Student: The target is the chromosome segregation ATPase from Burkholderiales: MDHQSVKQSLDRLRAALESGAPLDDQLKSDLAALDADIHRLIDGQPPQAETGLVERARELSLRFAERHPTVALVLRELGTLLEGIGA

The starting nanobody is: EVQLVESGGGVVQPGRSLRLSCAASGFTISKYEMHWVRQAPGKGLEWIGNINSGGSTKYNPSLKSLVTISRDDSTNTLYLQMNSLRAEDTAIYYCARMDDEYGEYYSGDDPPVYWGKGTLVTVSS

In silico complex, binder last:
Amino acid sequence: MDHQSVKQSLDRLRAALESGAPLDDQLKSDLAALDADIHRLIDGQPPQAETGLVERARELSLRFAERHPTVALVLRELGTLLEGIGA
Amino acid sequence: EVQLVESGGGVVQPGRSLRLSCAASGFTISKYEMHWVRQAPGKGLEWIGNINSGGSTKYNPSLKSLVTISRDDSTNTLYLQMNSLRAEDTAIYYCARMDDEYGEYYSGDDPPVYWGKGTLVTVSS
Repeated sequence: MDHQSVKQSLDRLRAALESGAPLDDQLKSDLAALDADIHRLIDGQPPQAETGLVERARELSLRFAERHPTVALVLRELGTLLEGIGA
Repeated sequence: EVQLVESGGGVVQPGRSLRLSCAASGFTISKYEMHWVRQAPGKGLEWIGNINSGGSTKYNPSLKSLVTISRDDSTNTLYLQMNSLRAEDTAIYYCARMDDEYGEYYSGDDPPVYWGKGTLVTVSS
């Protein structure tokens, strides 16, 4: 499958996190876990968490929406891309 | 096919104003929340602001006095007016479509976020 679009979206996510308001520790942890599992998917490895990637990205997008609108935009994009590759 | 095409970038002198355009096709921009975002060289993505389906705008507080977002529904085009440009405004400027579901769970389906390819603005003496 085309993982390049997912990689681009992850790069945008990283860039979005470099600006904006500080994150609380739980949001940082949940994002780090999502990022790690997406990289496992790209590498052909099983994810650590049992909850699916699409649902986790969508849930995080909602939590970021008010204070981190760029992060929320990128997480929504990422969820759509992950759904497109069957994740 | 949804497309967003930014234009109006280029090299401008400090202190000048510039209006960027984002031509939309494949959808009606007045039905969606539209955003402007920029990325300076070596920096992260910085949110500029949005305009919702009702025409209300929100802005990044650090940029609020320098930018205005508008749209022309008859030409399906989103605009970013930037005033008093400075070297730090040098960036690639993107428009993006986000659904206007505004933080509500609809049917569990999220519509896609679409990004334009960006237009480069260089503010240089």

Tutor: All structures and binding effects here are predicted rather than measured, and they may be mistaken.

Student: With each chain numbered sequentially, the binder's P111, in the CDR3 loop, only grazes the target's T80. What does P111->I do to affinity?

Tutor: Nothing meaningful; predicted affinity holds steady. I111 finds no lasting contact, so the extra hydrophobic surface probably goes unused. The starting design remains the incumbent.

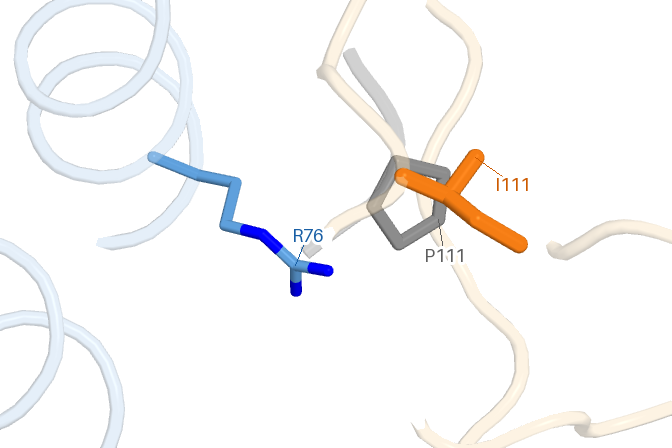
P111->I is shown near the target's R76, with the old side chain gray, the new one orange and target residues blue. Here and below, any dashes link polar atoms that lie close in one sampled model; some don't hold up in repeat predictions, and the text doesn't count them.

Student: H35, in the binder's CDR1, rests against the target's L73. Would H35->A be a gain or a loss for binding?

Tutor: A predicted loss, so H35 stays. The variant cannot be placed reliably on the target, leaving its contacts unknown. Alanine is probably too short to cover L73 as the histidine ring does.

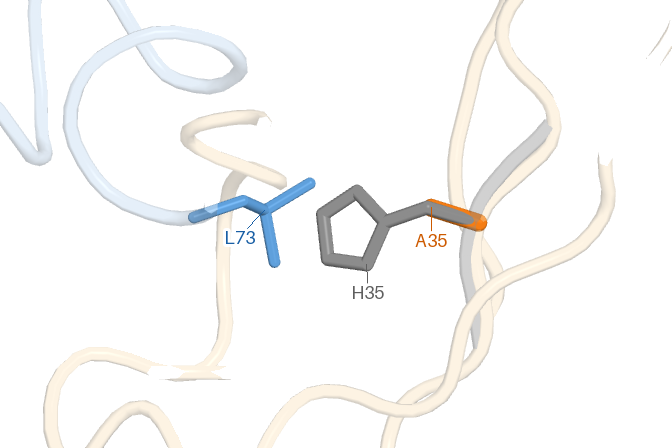
H35->A is shown with the target's L73, the variant laid onto the earlier design's pose.

Student: Y105, in CDR3, has no stable contact with the target. Tighter or looser binding after Y105->I?

Tutor: Neither, really, in the prediction. Isoleucine also makes no lasting contact, so there is apparently little to gain or lose by removing the ring. Y105 stays.

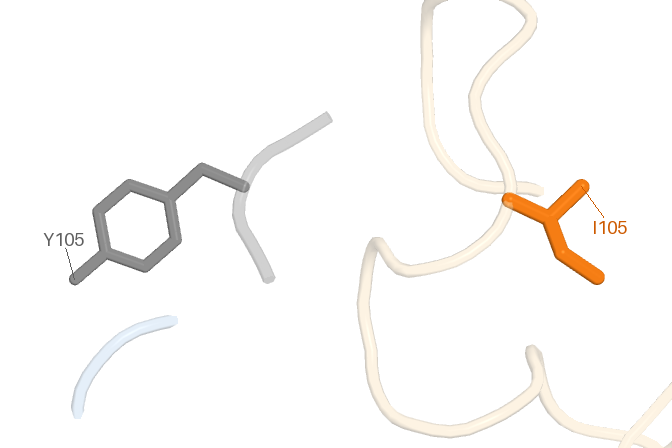
Y105->I is shown with the old binder laid onto the new pose and no target residue close enough to draw.

Student: D99, in CDR3, forms a salt bridge with the target's R76. How would you classify D99->E: enhancing, neutral, or detrimental?

Tutor: Neutral for computed affinity, and it is not adopted. The longer glutamate keeps the charge, but the salt bridge gives way to a backbone hydrogen bond with R76. That suggests this particular bridge is replaceable.

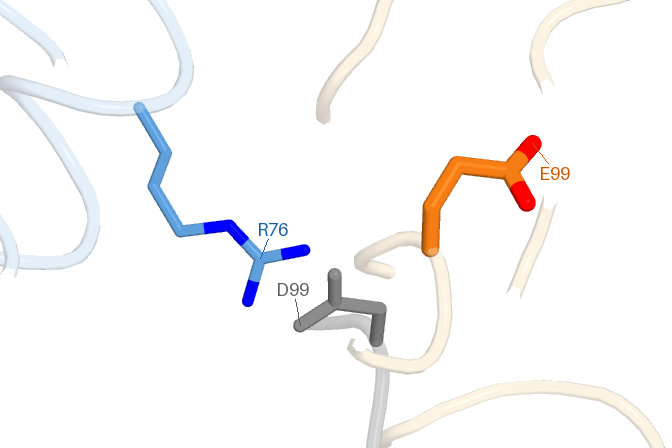
D99->E is shown with the target's R76.

Student: G103, also in CDR3, makes no persistent contact. Is G103->S expected to increase affinity?

Tutor: No; no change is expected. Serine adds a hydroxyl and usually restricts the backbone more than glycine, but it finds no regular partner on the target either. The incumbent stands.

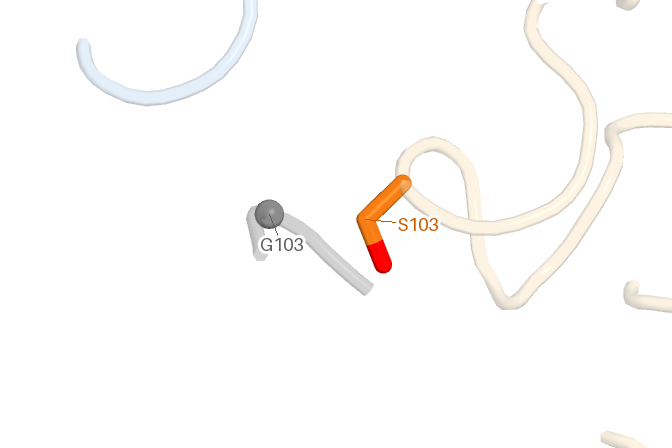
G103->S is shown with the old binder laid onto the new pose and no target residue near enough to draw.

Student: D110, in CDR3, makes a salt bridge with the target's R58. Would the D110->S variant be preferred over the incumbent?

Tutor: No, the incumbent is predicted to bind better. No trustworthy bound arrangement emerges for the variant. A plausible cause is the loss of a negative charge that complements the target's arginine.

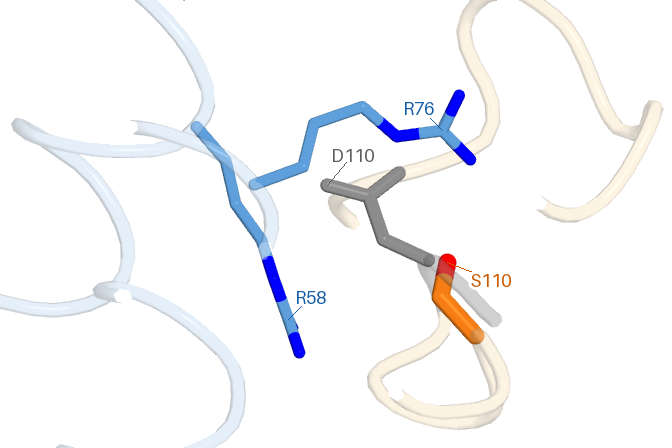
D110->S is shown with the target's R58 and R76.

Student: What does D110->E, lengthening that same partner of R58, do to affinity?

Tutor: Predicted affinity stays about level, and D110 is retained. E110 loses the bridge and merely brushes the target's T80. Since glutamate is tolerated and serine is not, negative charge here may matter more than the exact pairing.

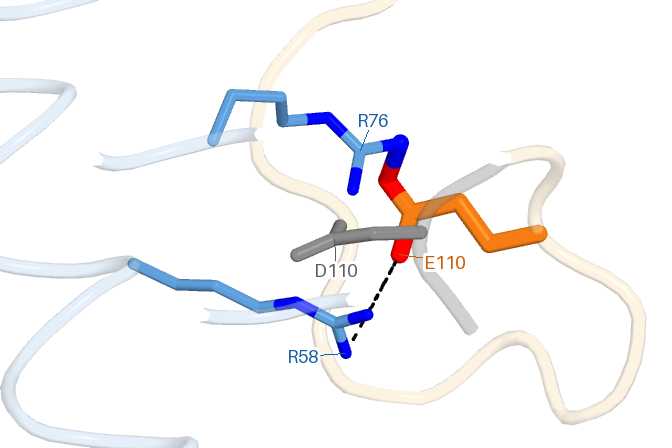
D110->E is shown with the target's R58 and R76, the old binder laid onto the new pose.

Student: P112, in CDR3, lies against the target's T80. Would P112->S be a gain or a loss?

Tutor: A predicted gain, and this variant becomes the incumbent. S112 still sits against T80, and adds hydrogen bonds to it and to the backbone of the target's R76. Unlike proline, serine can donate hydrogen bonds, which probably suits this polar spot on the helix.

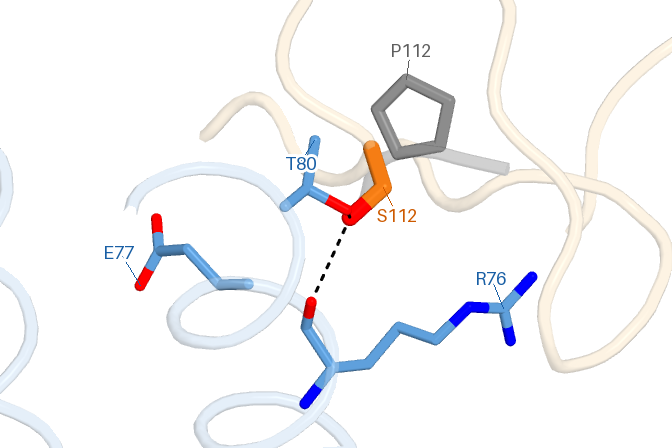
P112->S is shown with the target's R76, E77 and T80.

Student: E101, in CDR3, has only a glancing contact with the target's R76. Tighter or looser after E101->D?

Tutor: Neither, as modelled, so E101 stays. Aspartate keeps both the charge and the marginal contact, which is probably too slight for side-chain length to matter.

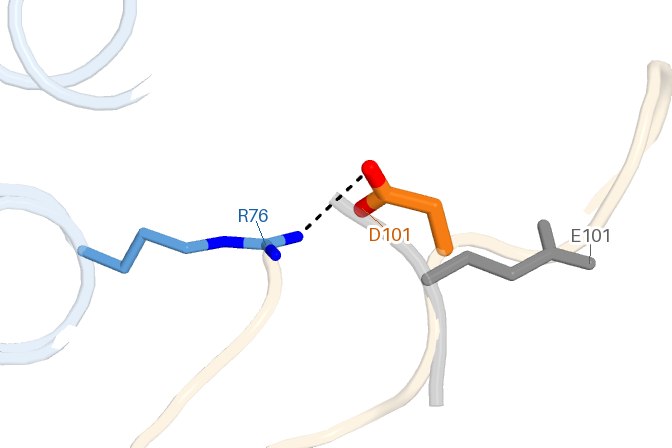
E101->D is shown with the target's R76.

Student: Back at the binder's Y105, which has no firm target contact, is Y105->N enhancing, neutral, or detrimental?

Tutor: Neutral for predicted affinity, and the incumbent is unchanged. Asparagine does not engage the target either. Aromatic, aliphatic and polar side chains fare alike here, as expected of a position outside the interface.

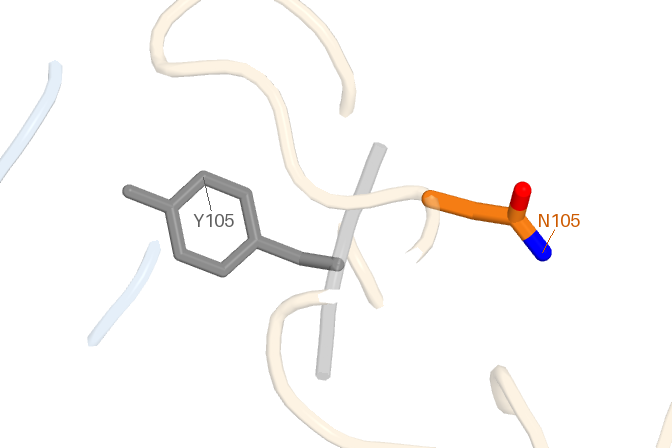
Y105->N is shown with the old binder laid onto the new pose and no target residue close enough to draw.

Student: The binder's S112 nestles against the target's T80, hydrogen bonding to it and to the R76 backbone. Is S112->W expected to increase affinity?

Tutor: No; a large decrease is expected, so S112 stays. The variant has no dependable placement on the target. Tryptophan removes the hydroxyl and is probably too bulky for a space that accommodates serine or proline.

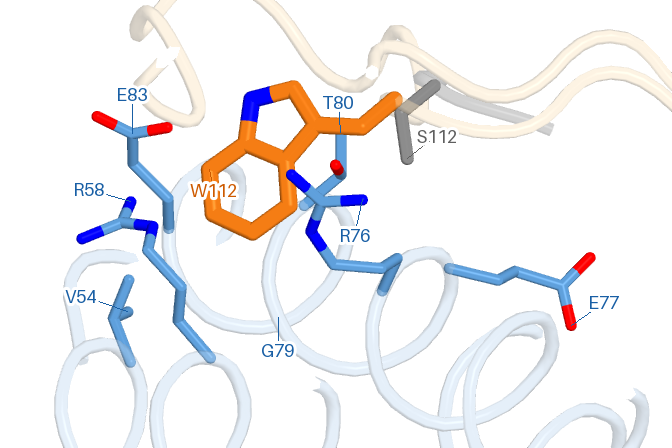
S112->W is shown with the target's V54, R58, R76, E77, G79, T80 and E83.

Student: M98, in CDR3, leans on the target's L73 and R76. Would the M98->D variant be preferred over the incumbent?

Tutor: Yes, it is predicted to bind far better, and it takes over, carrying S112 along. D98 keeps both contacts and adds a salt bridge to R76, the likely source of the gain. Nearby, the binder's V113 picks up packing against R76, while S112 loses its hydrogen bonds and its contact with T80. One substitution can thus rearrange the contacts made by another.

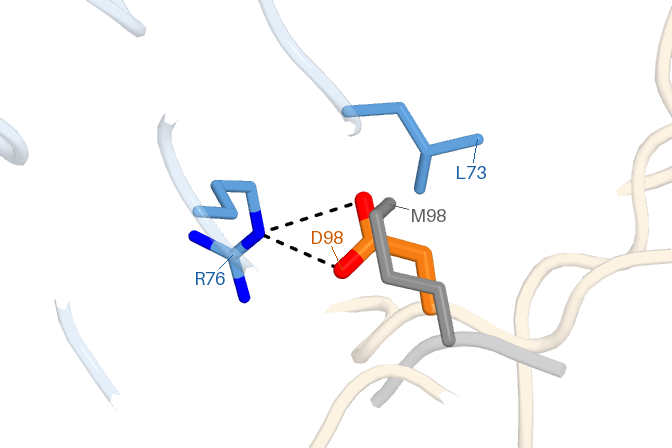
M98->D is shown with the target's L73 and R76.

Student: V113, in CDR3, sits among the target's L73, R76 and E77. What does V113->L do to affinity?

Tutor: It lowers predicted affinity sharply, and V113 stays. How this variant would sit on the target is uncertain. Leucine is longer and branches farther from the backbone, so it probably cannot fit where valine does, despite their similar chemistry.

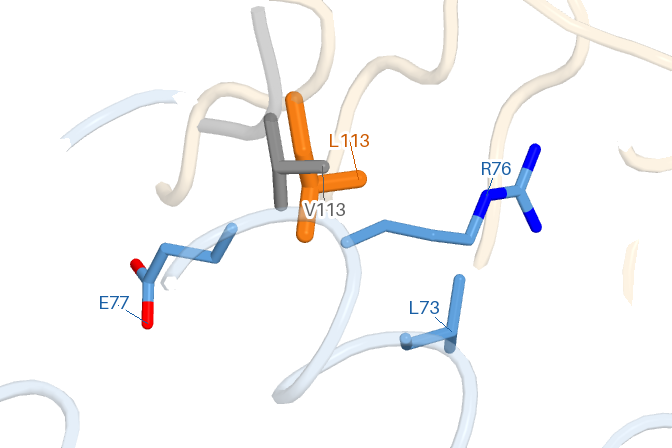
V113->L is shown with the target's L73, R76 and E77.

Student: The binder's D98 touches the target's L73 and R76 and forms a salt bridge with the latter. Would D98->E be a gain or a loss?

Tutor: A predicted loss, so D98 stays. E98 keeps all those interactions. Elsewhere in the binder, D99 gains a backbone hydrogen bond to R76 and S112 recovers its hydrogen bonds, while V113 loses its packing against R76. The contacts alone do not clearly explain the decline, though the longer side chain may shift the loop into a poorer fit.

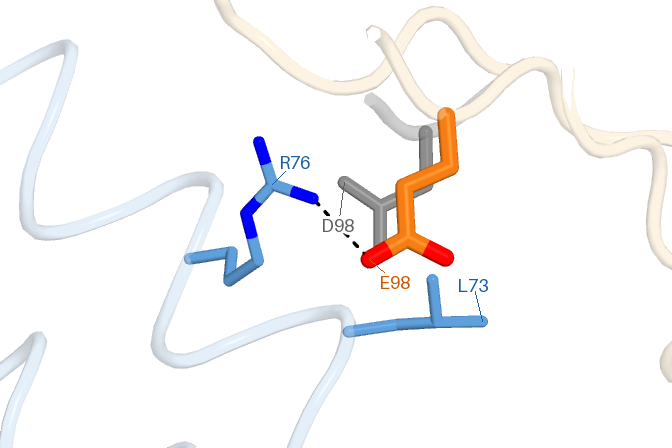
D98->E is shown with the target's L73 and R76.

Student: R97, at the start of CDR3, only skims the target's L73. Tighter or looser after R97->F?

Tutor: Much looser, by prediction, so R97 stays. F97 also just skims L73. The binder's D98 loses its packing on L73, while its W115 gains contact with the target's V74. These shifts hardly account for so large a drop; perhaps arginine supports the loop's shape.

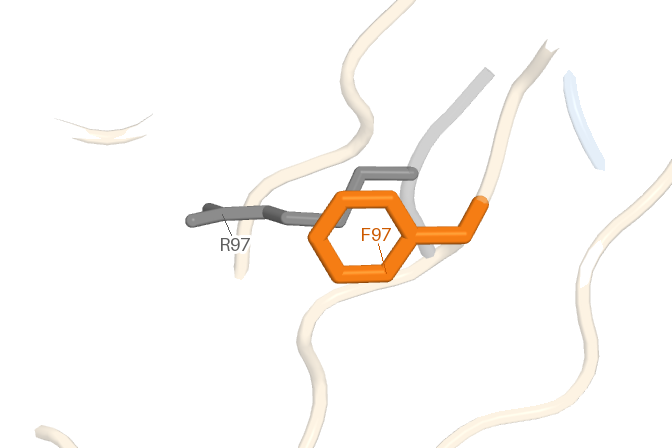
R97->F is shown with no target residue near enough to draw.

Student: The binder's D99 still has its salt bridge to the target's R76. Classify D99->L: enhancing, neutral, or detrimental?

Tutor: Enhancing for predicted affinity, and L99 joins D98 and S112 in the incumbent. Leucine gives up the bridge and lies against R76 instead. With D98 already pairing with that charge, a second acid may be worth less than a nonpolar surface against the arginine's long side chain.

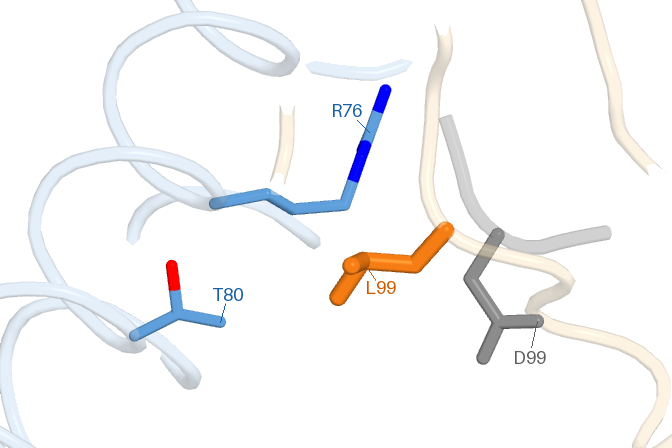
D99->L is shown with the target's R76 and T80.

Student: The binder's D98 now rests on the target's L73 and bridges to R76. Is D98->S expected to increase affinity?

Tutor: No; a decrease is expected, and the incumbent stands. S98 hydrogen bonds to R76 but loses the salt bridge and the L73 contact. The binder's L99 also stops packing against R76, as does its L45 against the target's A16. A small neutral hydroxyl seems a poor substitute for the carboxylate.

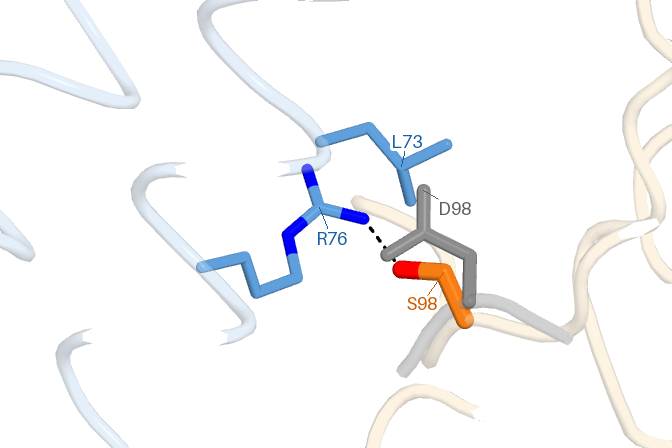
D98->S is shown with the target's L73 and R76.

Student: Starting from the same L73 contact and R76 bridge, would the D98->N variant be preferred over the incumbent?

Tutor: No, the incumbent is expected to bind better and is kept. N98 preserves the L73 contact but forms no salt bridge. Because asparagine is nearly the same shape as aspartate, the comparison points to the charge itself.

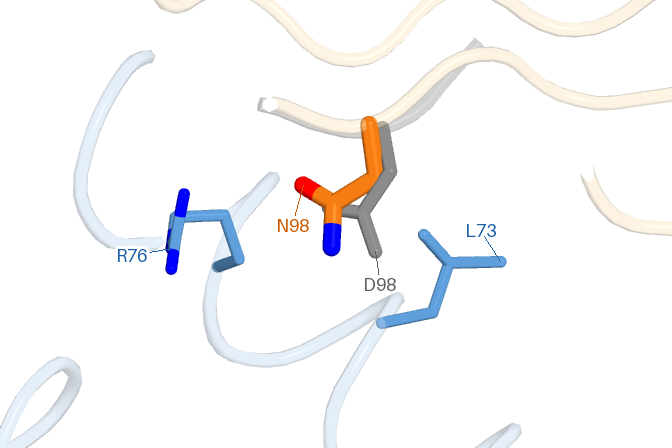
D98->N is shown with the target's L73 and R76.

Student: Which design comes out best overall?

Tutor: The one carrying P112->S, M98->D and D99->L, which is predicted to bind far better than the start and has a confidently modelled interface. Its sequence is: EVQLVESGGGVVQPGRSLRLSCAASGFTISKYEMHWVRQAPGKGLEWIGNINSGGSTKYNPSLKSLVTISRDDSTNTLYLQMNSLRAEDTAIYYCARDLDEYGEYYSGDDPSVYWGKGTLVTVSS

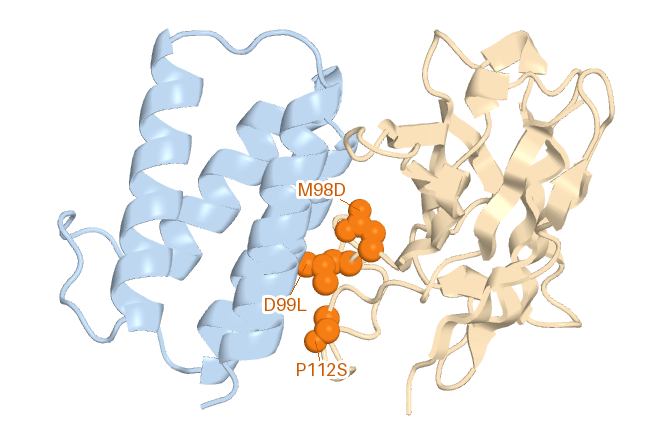
The whole final complex is shown with the target pale blue, the binder pale orange and the side chains that differ from the start as orange spheres.

Student: What does this target want from a binder?

Tutor: The predictions favor a close fit around the target's helical patch of L73, R76 and E77. On the binder, that means a short acid at 98 to pair with R76, leucine at 99 to lie alongside that arginine, valine at 113 to fit the patch, and histidine at 35 to cover L73.

The binder's framework supplies the remaining contacts, though no variant tests them. L45 lies against the target's R12, A15, A16 and T70, with backbone hydrogen bonds to A15 and S19. W47 rests on the target's P69 and makes a backbone hydrogen bond to T70. W115 meets the target's R12 and L73 and hydrogen bonds to E77.

The predictions also favor arginine at binder position 97, an acid at 110 and a small residue at 112, although none makes a firm target contact in the final model. The substitutions tried at 101, 103, 105 and 111 make little difference. What the predictions disfavor is lengthening or neutralizing D98, trimming H35, removing the charge at 110 and, most strongly, adding bulk at 112 or 113 or putting phenylalanine at 97.